The target was a Bacteroides protein containing a transposase IS110-like N-terminal domain, and the sequence used may be just one domain of it. The site was a stretch of helical surface, rich in aromatic side chains, together with a neighbouring strand.

Target sequence: MRIVCGLDVHKDSVFVCILNEKGEKFEAKYGVLTPELEELHQLLLTHEVKEVTMESTSIYWYPIWRILSDIECLKLVNPLLHQAASRQKK

The binder was a nanobody, starting from this sequence: QVQLQESGGGSVQAGGSLRLSCVASGSTSGILAMDWYRQAPGKQRELVAGIIIGDVTVYGDFVKGRFTISRDNAKNTVYLQMDSLKPEDTAVYYCAALWEDEDYVLKRYWGHGTQVTVSS

The two are predicted to dock like this:
Amino acid sequence: MRIVCGLDVHKDSVFVCILNEKGEKFEAKYGVLTPELEELHQLLLTHEVKEVTMESTSIYWYPIWRILSDIECLKLVNPLLHQAASRQKK
Amino acid sequence: QVQLQESGGGSVQAGGSLRLSCVASGSTSGILAMDWYRQAPGKQRELVAGIIIGDVTVYGDFVKGRFTISRDNAKNTVYLQMDSLKPEDTAVYYCAALWEDEDYVLKRYWGHGTQVTVSS
């Protein structure tokens, strides 16, 4: 069963949405301190989430990726960051 | 695929300075951040400093202004200037890169580490 997760990352909070192929949805909100991010990590493991897309402005994504580094497919959407990086030409 | 090579470690007396270097090679255009971590015997690996694309820097709380991270993009090199060293700074220091592939999937690569020893 495919299980996907969206993270909406803000300065002081992370909004989580986990969705499966049956349309079942789980939503939660976490703070950004390490104990809460570890709870977020455990939530993703419990739901067997393998695909995460994280939307963030600025650098607020940085502490979250450090906790979620074992997620098989973690993607970052940050338009300003991607505009500044020239990864496609190299 | 990114390869990381640290250098500049060694032994120094308390109060001294060292400058660590980390050279990145391979598919370096995908690098979003370069970090320094350290691990002392019996302790967990902890963040020392990171430099994120756009030259935003972060530091671990214990640094307290003693260390400075910088980079030279022309050389794909990140530096850690360590001043006012204390015996508790003794550890293996690791370079890490946060890298993004063509599908925007994030990956982390580690160097092999360089030993820093600070004697009183």

The structures and binding effects described here may be plausible, but all were computed and none was measured. Residues are numbered sequentially along each chain, with no antibody numbering scheme.

At the start, the binder's CDR1 and CDR2 loops covered target Ile59, Trp61, Tyr62 and Leu81. CDR3 lay against target Trp61, Trp65, His82 and the strand from Cys73 to Leu76. Each variant was made from, and compared with, the current lead, initially this starting design.

## Variant 1: I52R/D103Y/R108L

The combination I52R/D103Y/R108L was far less likely to bind, by the model. Binder Ile52 had nestled among target Ile59, Trp61 and Tyr62, while binder Arg108 rested on target Trp65. The variant could not be placed reliably, so its contacts were unknown. A charge in that nonpolar cluster may have been costly, but the three mutations were not separated.

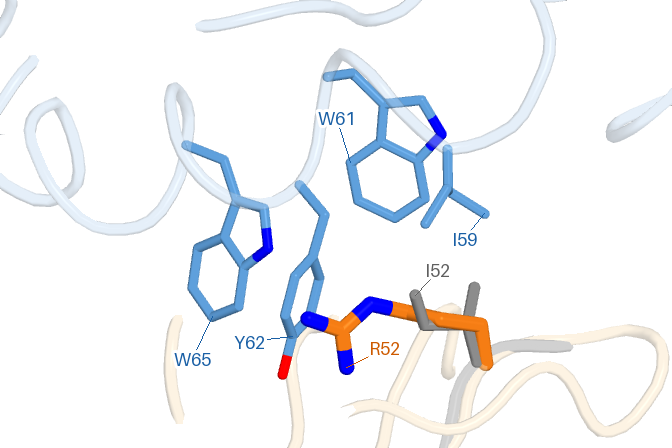
I52R, laid onto the earlier design's pose, with the old side chain gray, the new one orange and target Ile59, Trp61, Tyr62 and Trp65 blue. These views use one predicted model apiece and draw its polar contacts as dashes; the text counts only contacts that most of the models share.

## Variant 2: D103M

D103M left predicted binding about the same and was not kept. Aspartate and methionine alike only grazed target Lys75, suggesting that this CDR3 side chain contributed little. Elsewhere, binder Leu32 lost contact with target Leu81.

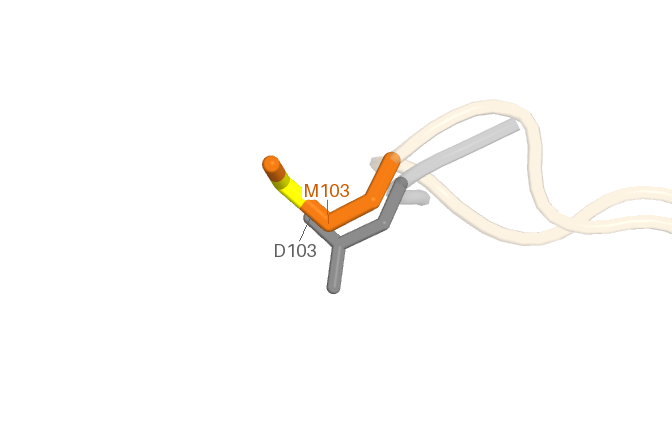
D103M, with no target residue near enough to be drawn.

## Variant 3: E100Q

E100Q was predicted to strengthen binding and gave a new lead. In CDR3, glutamate had hydrogen-bonded to target His82, whereas glutamine bonded to the backbone of target Leu76. An amide can donate a hydrogen bond as well as accept one, which may explain the gain. Binder Ile53 also moved from target Leu81 to Leu80, and binder Leu32 and Tyr104 let go of target Leu81 and His82, respectively.

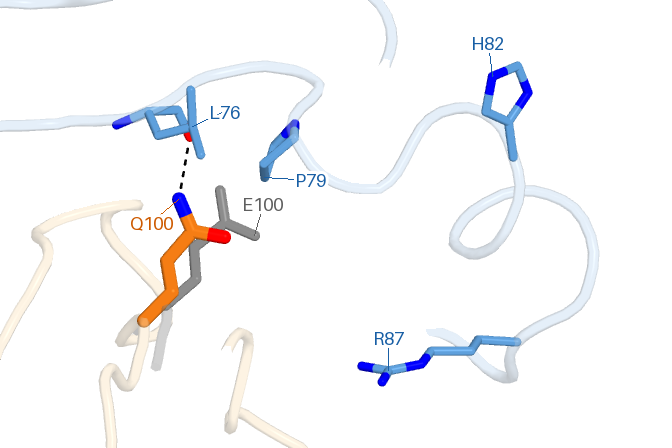
E100Q beside target Leu76, Pro79, His82 and Arg87.

## Variant 4: S29E/I31D/Q100V

Together, S29E/I31D/Q100V were predicted to destabilize the complex. The new CDR1 acids only brushed the target around Gln88, and valine could not keep the side-chain hydrogen bond to target Leu76. Losing that bond was a plausible cause, although the pose also shifted and binder Ile52 came away from target Trp61.

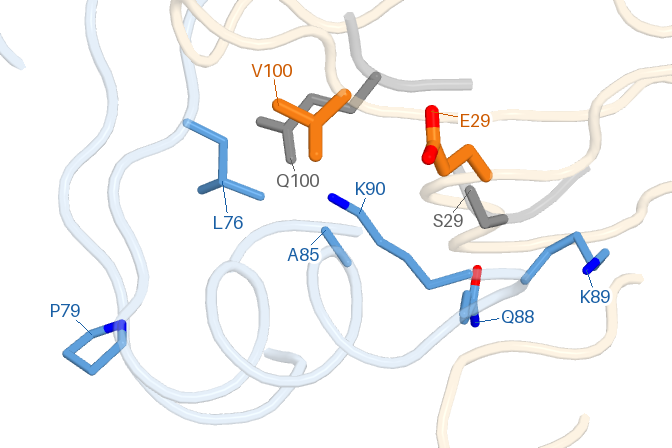
Q100V and S29E, with target residues including Leu76, Gln88 and Lys89.

## Variant 5: L98W

With L98W, the model judged the nanobody less likely to bind. The CDR3 leucine had touched both Trp61 and Trp65 of the target, but tryptophan kept only Trp65. Its large, rigid ring probably fitted less comfortably against this aromatic surface.

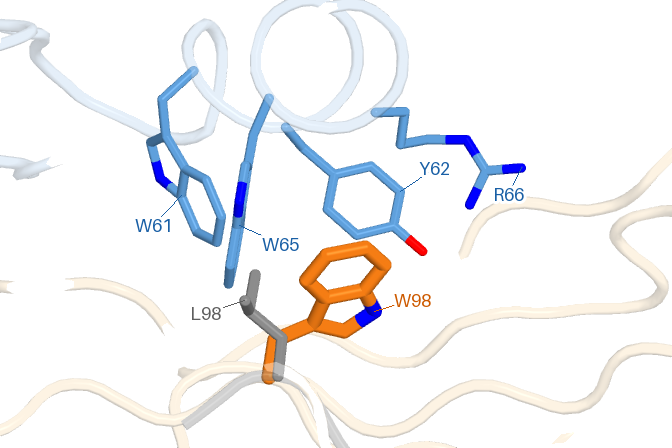
L98W facing target Trp61, Tyr62, Trp65 and Arg66.

## Variant 6: G54T

G54T was predicted to stabilize the complex, and it joined E100Q in the current lead. The CDR2 glycine had made no lasting contact, and threonine merely skimmed target Leu81. The pose shifted, however: binder Ile53 left target Leu80 for Leu81 and Ala84, binder Tyr104 regained target His82, and binder Leu32 left target Trp61. Threonine restricts the backbone more than glycine does, so it may have helped by positioning its neighbours.

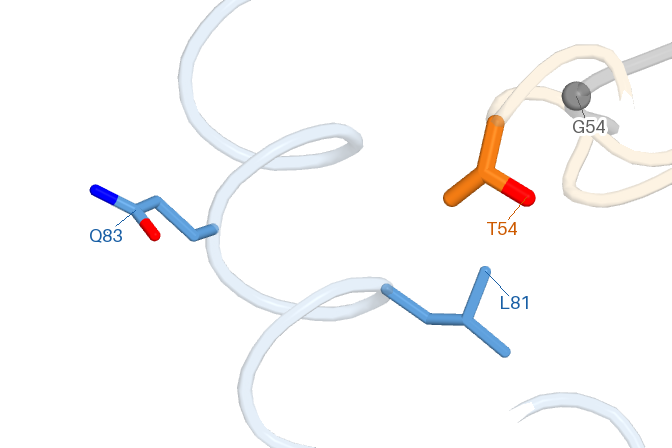
G54T near target Leu81 and Gln83.

## Variant 7: I31F/V105F/R108P

Weaker binding was predicted for I31F/V105F/R108P. Binder Phe105 reached target Cys73 as well as Lys75, but binder Phe31 found no steady partner, and proline at 108 largely withdrew from target Trp65. Proline might also have strained the CDR3 backbone, though its effect was not isolated.

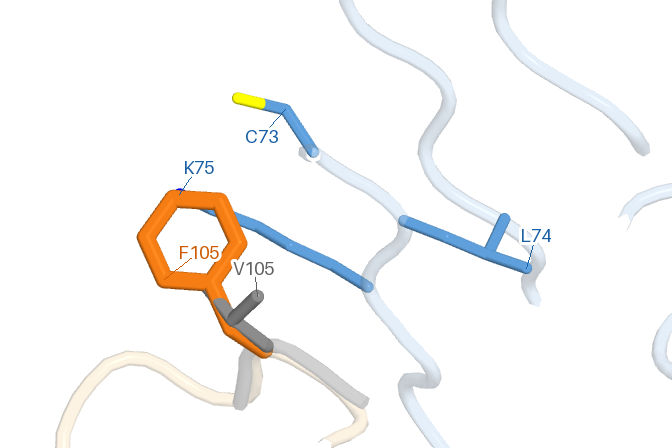
V105F along target Cys73, Leu74 and Lys75.

## Variant 8: V56N/V58I/L98F

V56N/V58I/L98F was predicted to destabilize the complex severely. Binder positions 56 and 58 kept their respective target partners, Ile59 and Tyr62. Phenylalanine at 98 added target Tyr62 and Arg66 to the two tryptophans that leucine had touched, so lost contacts could not explain the result. Crowding at 98 was one possibility, and a polar asparagine against nonpolar Ile59 was another.

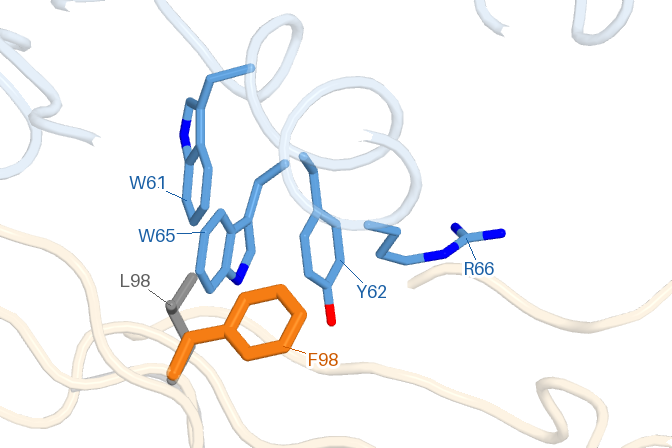
L98F among target Trp61, Tyr62, Trp65 and Arg66.

## Variant 9: L106F

The single mutation L106F made binding far less likely, by the model. The CDR3 leucine had fitted against target Trp65, Leu74 and Leu76, with a main-chain hydrogen bond to Leu74. Phenylalanine retained all of this and reached target Trp61, while binder Ile52 lost target Ile59. The ring may have been the wrong shape for the space, despite touching more of it.

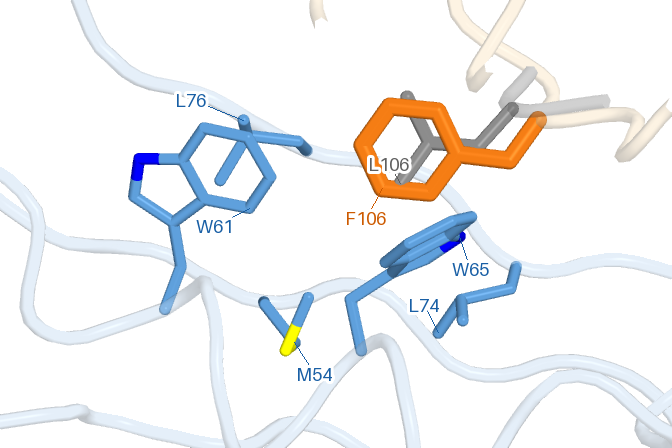
L106F with target Met54, Trp61, Trp65, Leu74 and Leu76.

## Variant 10: L106A

L106A was predicted to weaken binding. Alanine preserved the main-chain bond and the contact with target Trp65, but no longer packed against target Leu74 or Leu76. A methyl group probably left this hydrophobic space underfilled, and new contacts from binder Arg108 apparently did not compensate.

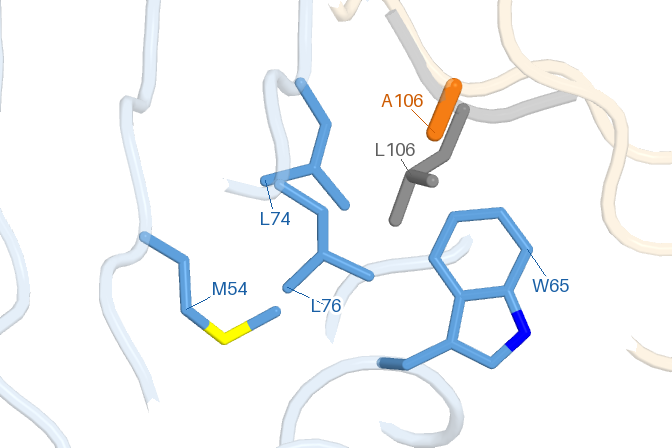
L106A with target Met54, Trp65, Leu74 and Leu76.

## Variant 11: I52L

The modelled complex was less stable with I52L. Leucine still met target Ile59 and Tyr62 but lost Trp61, and the neighbouring binder Ile53 lost target Leu81 and Ala84. Since the two isomers are similar in size and hydrophobicity, the position of the branch seemed to matter in this part of CDR2.

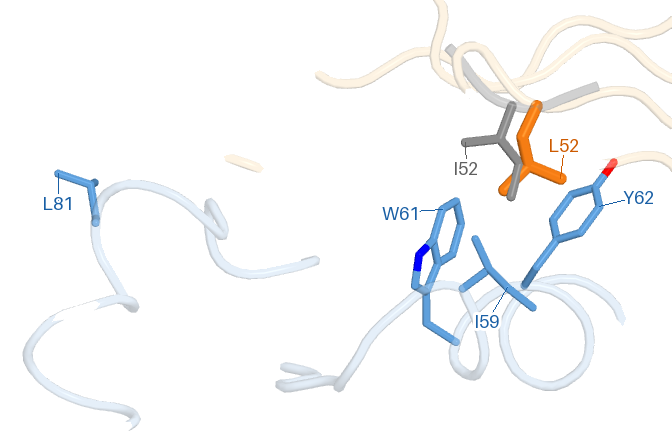
I52L beside target Ile59, Trp61, Tyr62 and Leu81.

## Variant 12: V58I/Y104G/R108V

By the model, V58I/Y104G/R108V was less likely to bind. Glycine at 104 kept the backbone hydrogen bond with target Leu76 but had no ring to lay against target His82. Binder positions 58 and 108 held their partners, while binder Leu106 lost target Trp65. The missing ring and a more flexible CDR3 could both have contributed.

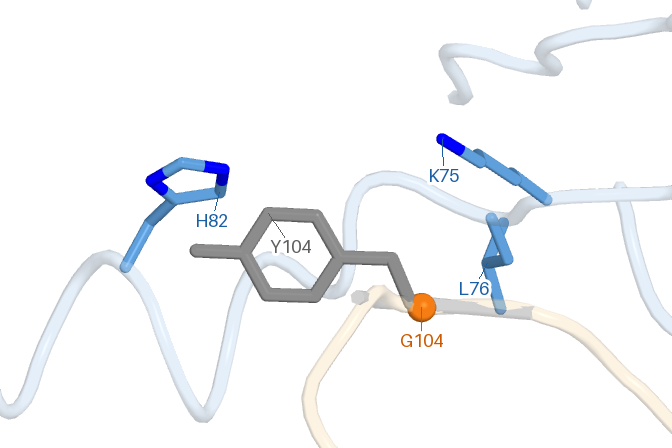
Y104G near target Lys75, Leu76 and His82.

## Variant 13: D35Y

D35Y was predicted to weaken binding sharply. The CDR1 aspartate had formed a hydrogen bond with target Tyr62, and the variant yielded no dependable pose. Replacing a short acceptor with a bulky ring probably removed that bond and may have crowded the interface.

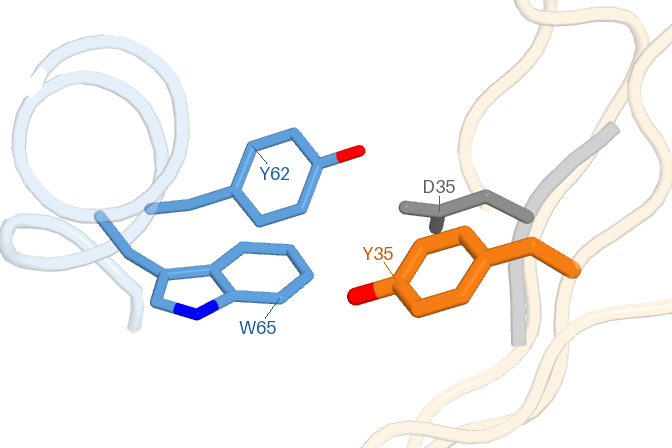
D35Y with target Tyr62 and Trp65.

## Variant 14: Q100I

Q100I lowered the predicted stability of the complex. In the current lead, binder Gln100 hydrogen-bonded to both target His82 and the backbone of target Leu76. Isoleucine could make neither bond and only grazed target Leu76 and Ala85, supporting the idea that this position needed a polar tip.

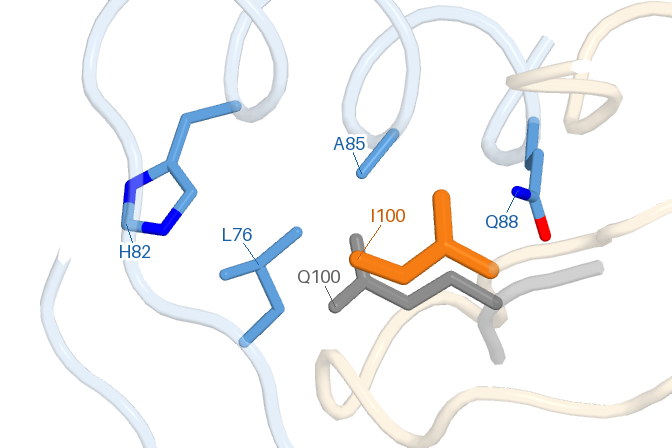
Q100I near target Leu76, His82, Ala85 and Gln88.

## Variant 15: M34S/V56I/V105M

For M34S/V56I/V105M, the prediction was weaker binding. Binder position 34 stayed marginal to target Tyr62, position 56 stayed on target Ile59, and methionine at 105 added target Cys73 to Lys75. These contacts did not explain the loss. Methionine 34 usually points into a nanobody's core, so serine might have loosened the support for CDR1.

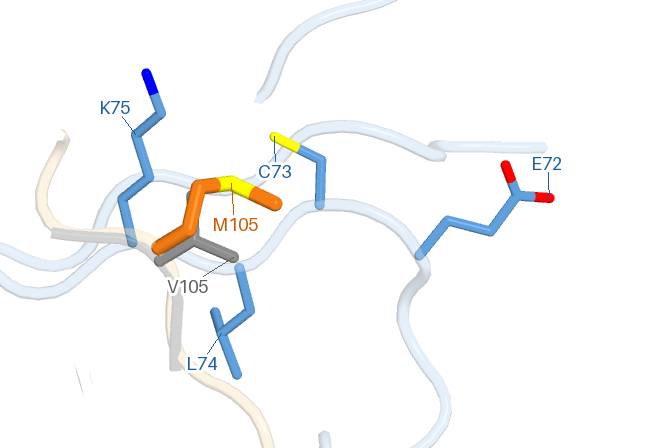
V105M along target Glu72, Cys73, Leu74 and Lys75.

## Variant 16: R108S

R108S was about as likely to bind as the current lead, by the model, and was not carried forward. Serine gave up most of arginine's contact with target Trp65, which suggested that this contact at the end of CDR3 was dispensable.

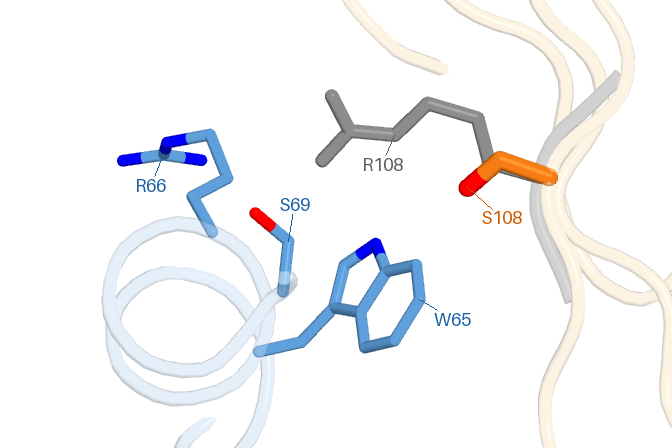
R108S near target Trp65, Arg66 and Ser69.

## Variant 17: S29Y/D35F/L106M

S29Y/D35F/L106M was predicted to destabilize the complex. Binder Tyr29 settled on target Gln88 and Lys89, and binder Met106 added target Trp61 and Lys75 to leucine's contacts. Phenylalanine at 35 lay against target Tyr62 and Trp65 but lacked aspartate's hydrogen bond, while binder Ala33 and Ile52 both lost Tyr62. Disruption around that tyrosine may have outweighed the added packing.

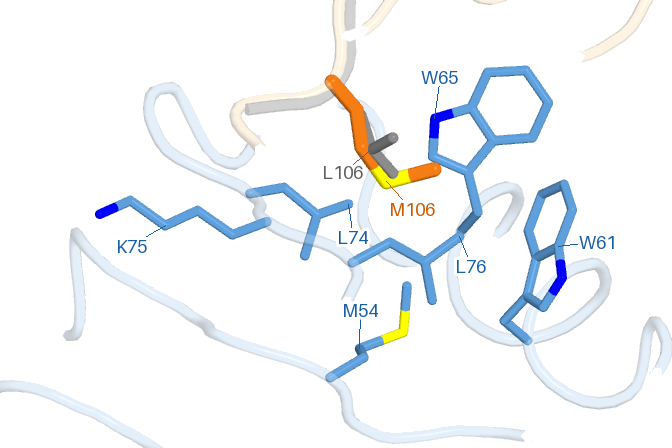
L106M among target residues including Trp61, Trp65, Leu74, Lys75 and Leu76.

## Variant 18: S29L/L98D/Y104H

S29L/L98D/Y104H was more likely to bind, by the model, and became the current lead. Binder Leu29 leaned on target Lys89, where serine had only skirted the helix. Aspartate at 98 gave up target Trp61 but stayed against Trp65 and hydrogen-bonded to it, presumably through the indole NH. Histidine at 104 preserved tyrosine's contacts with target Leu76 and His82, and the binder's framework Tyr37 gained target Arg66. The new hydrogen bond was an attractive explanation, but no single mutation could be credited.

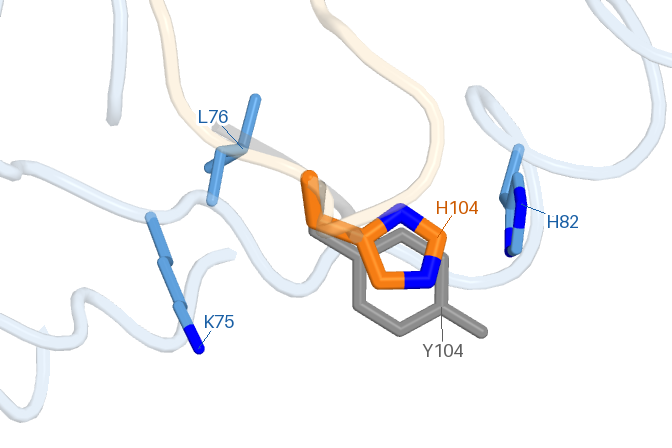
Y104H beside target Lys75, Leu76 and His82.

## Variant 19: L106Q

L106Q was predicted to weaken binding greatly. Glutamine kept target Trp65 and Leu74, including the main-chain bond, but lost target Trp61 and Leu76, which leucine touched in the current lead. Binder Tyr37 also lost target Arg66. Burying a polar amide among these nonpolar side chains was probably expensive.

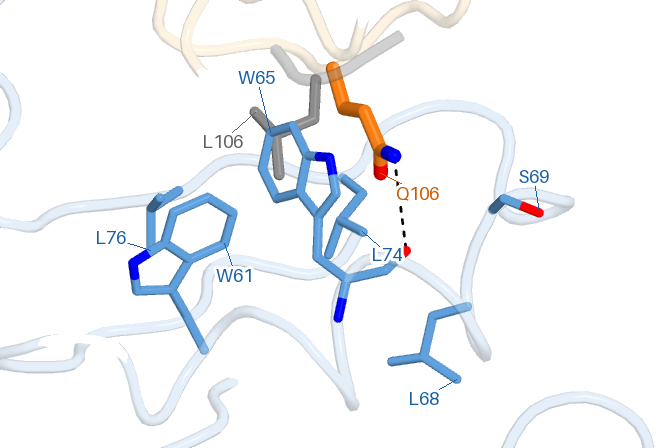
L106Q with target residues including Trp61, Trp65, Leu74 and Leu76.

## The overall lead and what the target favored

The best design was variant 18, which carried S29L/G54T/L98D/E100Q/Y104H relative to the start. By the model, it was far more likely to bind than the starting design, and its interface was predicted with confidence.

Its sequence: QVQLQESGGGSVQAGGSLRLSCVASGSTLGILAMDWYRQAPGKQRELVAGIIITDVTVYGDFVKGRFTISRDNAKNTVYLQMDSLKPEDTAVYYCAADWQDEDHVLKRYWGHGTQVTVSS

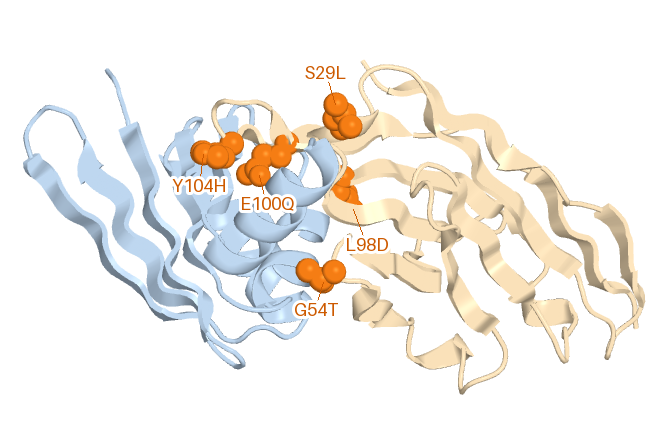
The whole final complex, with the target pale blue, the binder pale orange and side chains that differ from the start as orange spheres.

The predictions favored a CDR3 that paired with the target strand through the backbones of binder positions 104 and 106. At 106 they favored leucine, set among target Trp61, Trp65, Leu74 and Leu76, over smaller, aromatic or polar replacements. At binder position 100 they preferred glutamine, bonded to the target backbone, to glutamate or isoleucine. Binder Asp98 on target Trp65, His104 on target His82 and Leu29 on target Lys89 were supported only as a set.

Across the helical surface, the predictions favored a short hydrogen-bond acceptor at binder position 35 for target Tyr62. In CDR2 they favored isoleucine at 52, although its packing was no longer evident in the final model, and threonine at 54, beside the Ile53 that covered target Leu81 and Ala84. Binder valines at 56, 58 and 105 supplied further nonpolar contact, while positions 103 and 108 each tolerated a substitution.

The changes to avoid, by these predictions, were aromatic rings at binder positions 35, 98 and 106, and nonpolar replacements for the hydrogen-bonding side chains at 35 and 100. Several variants touched more of the target and still fared worse, so matching shape and polarity appeared to matter more than adding contact.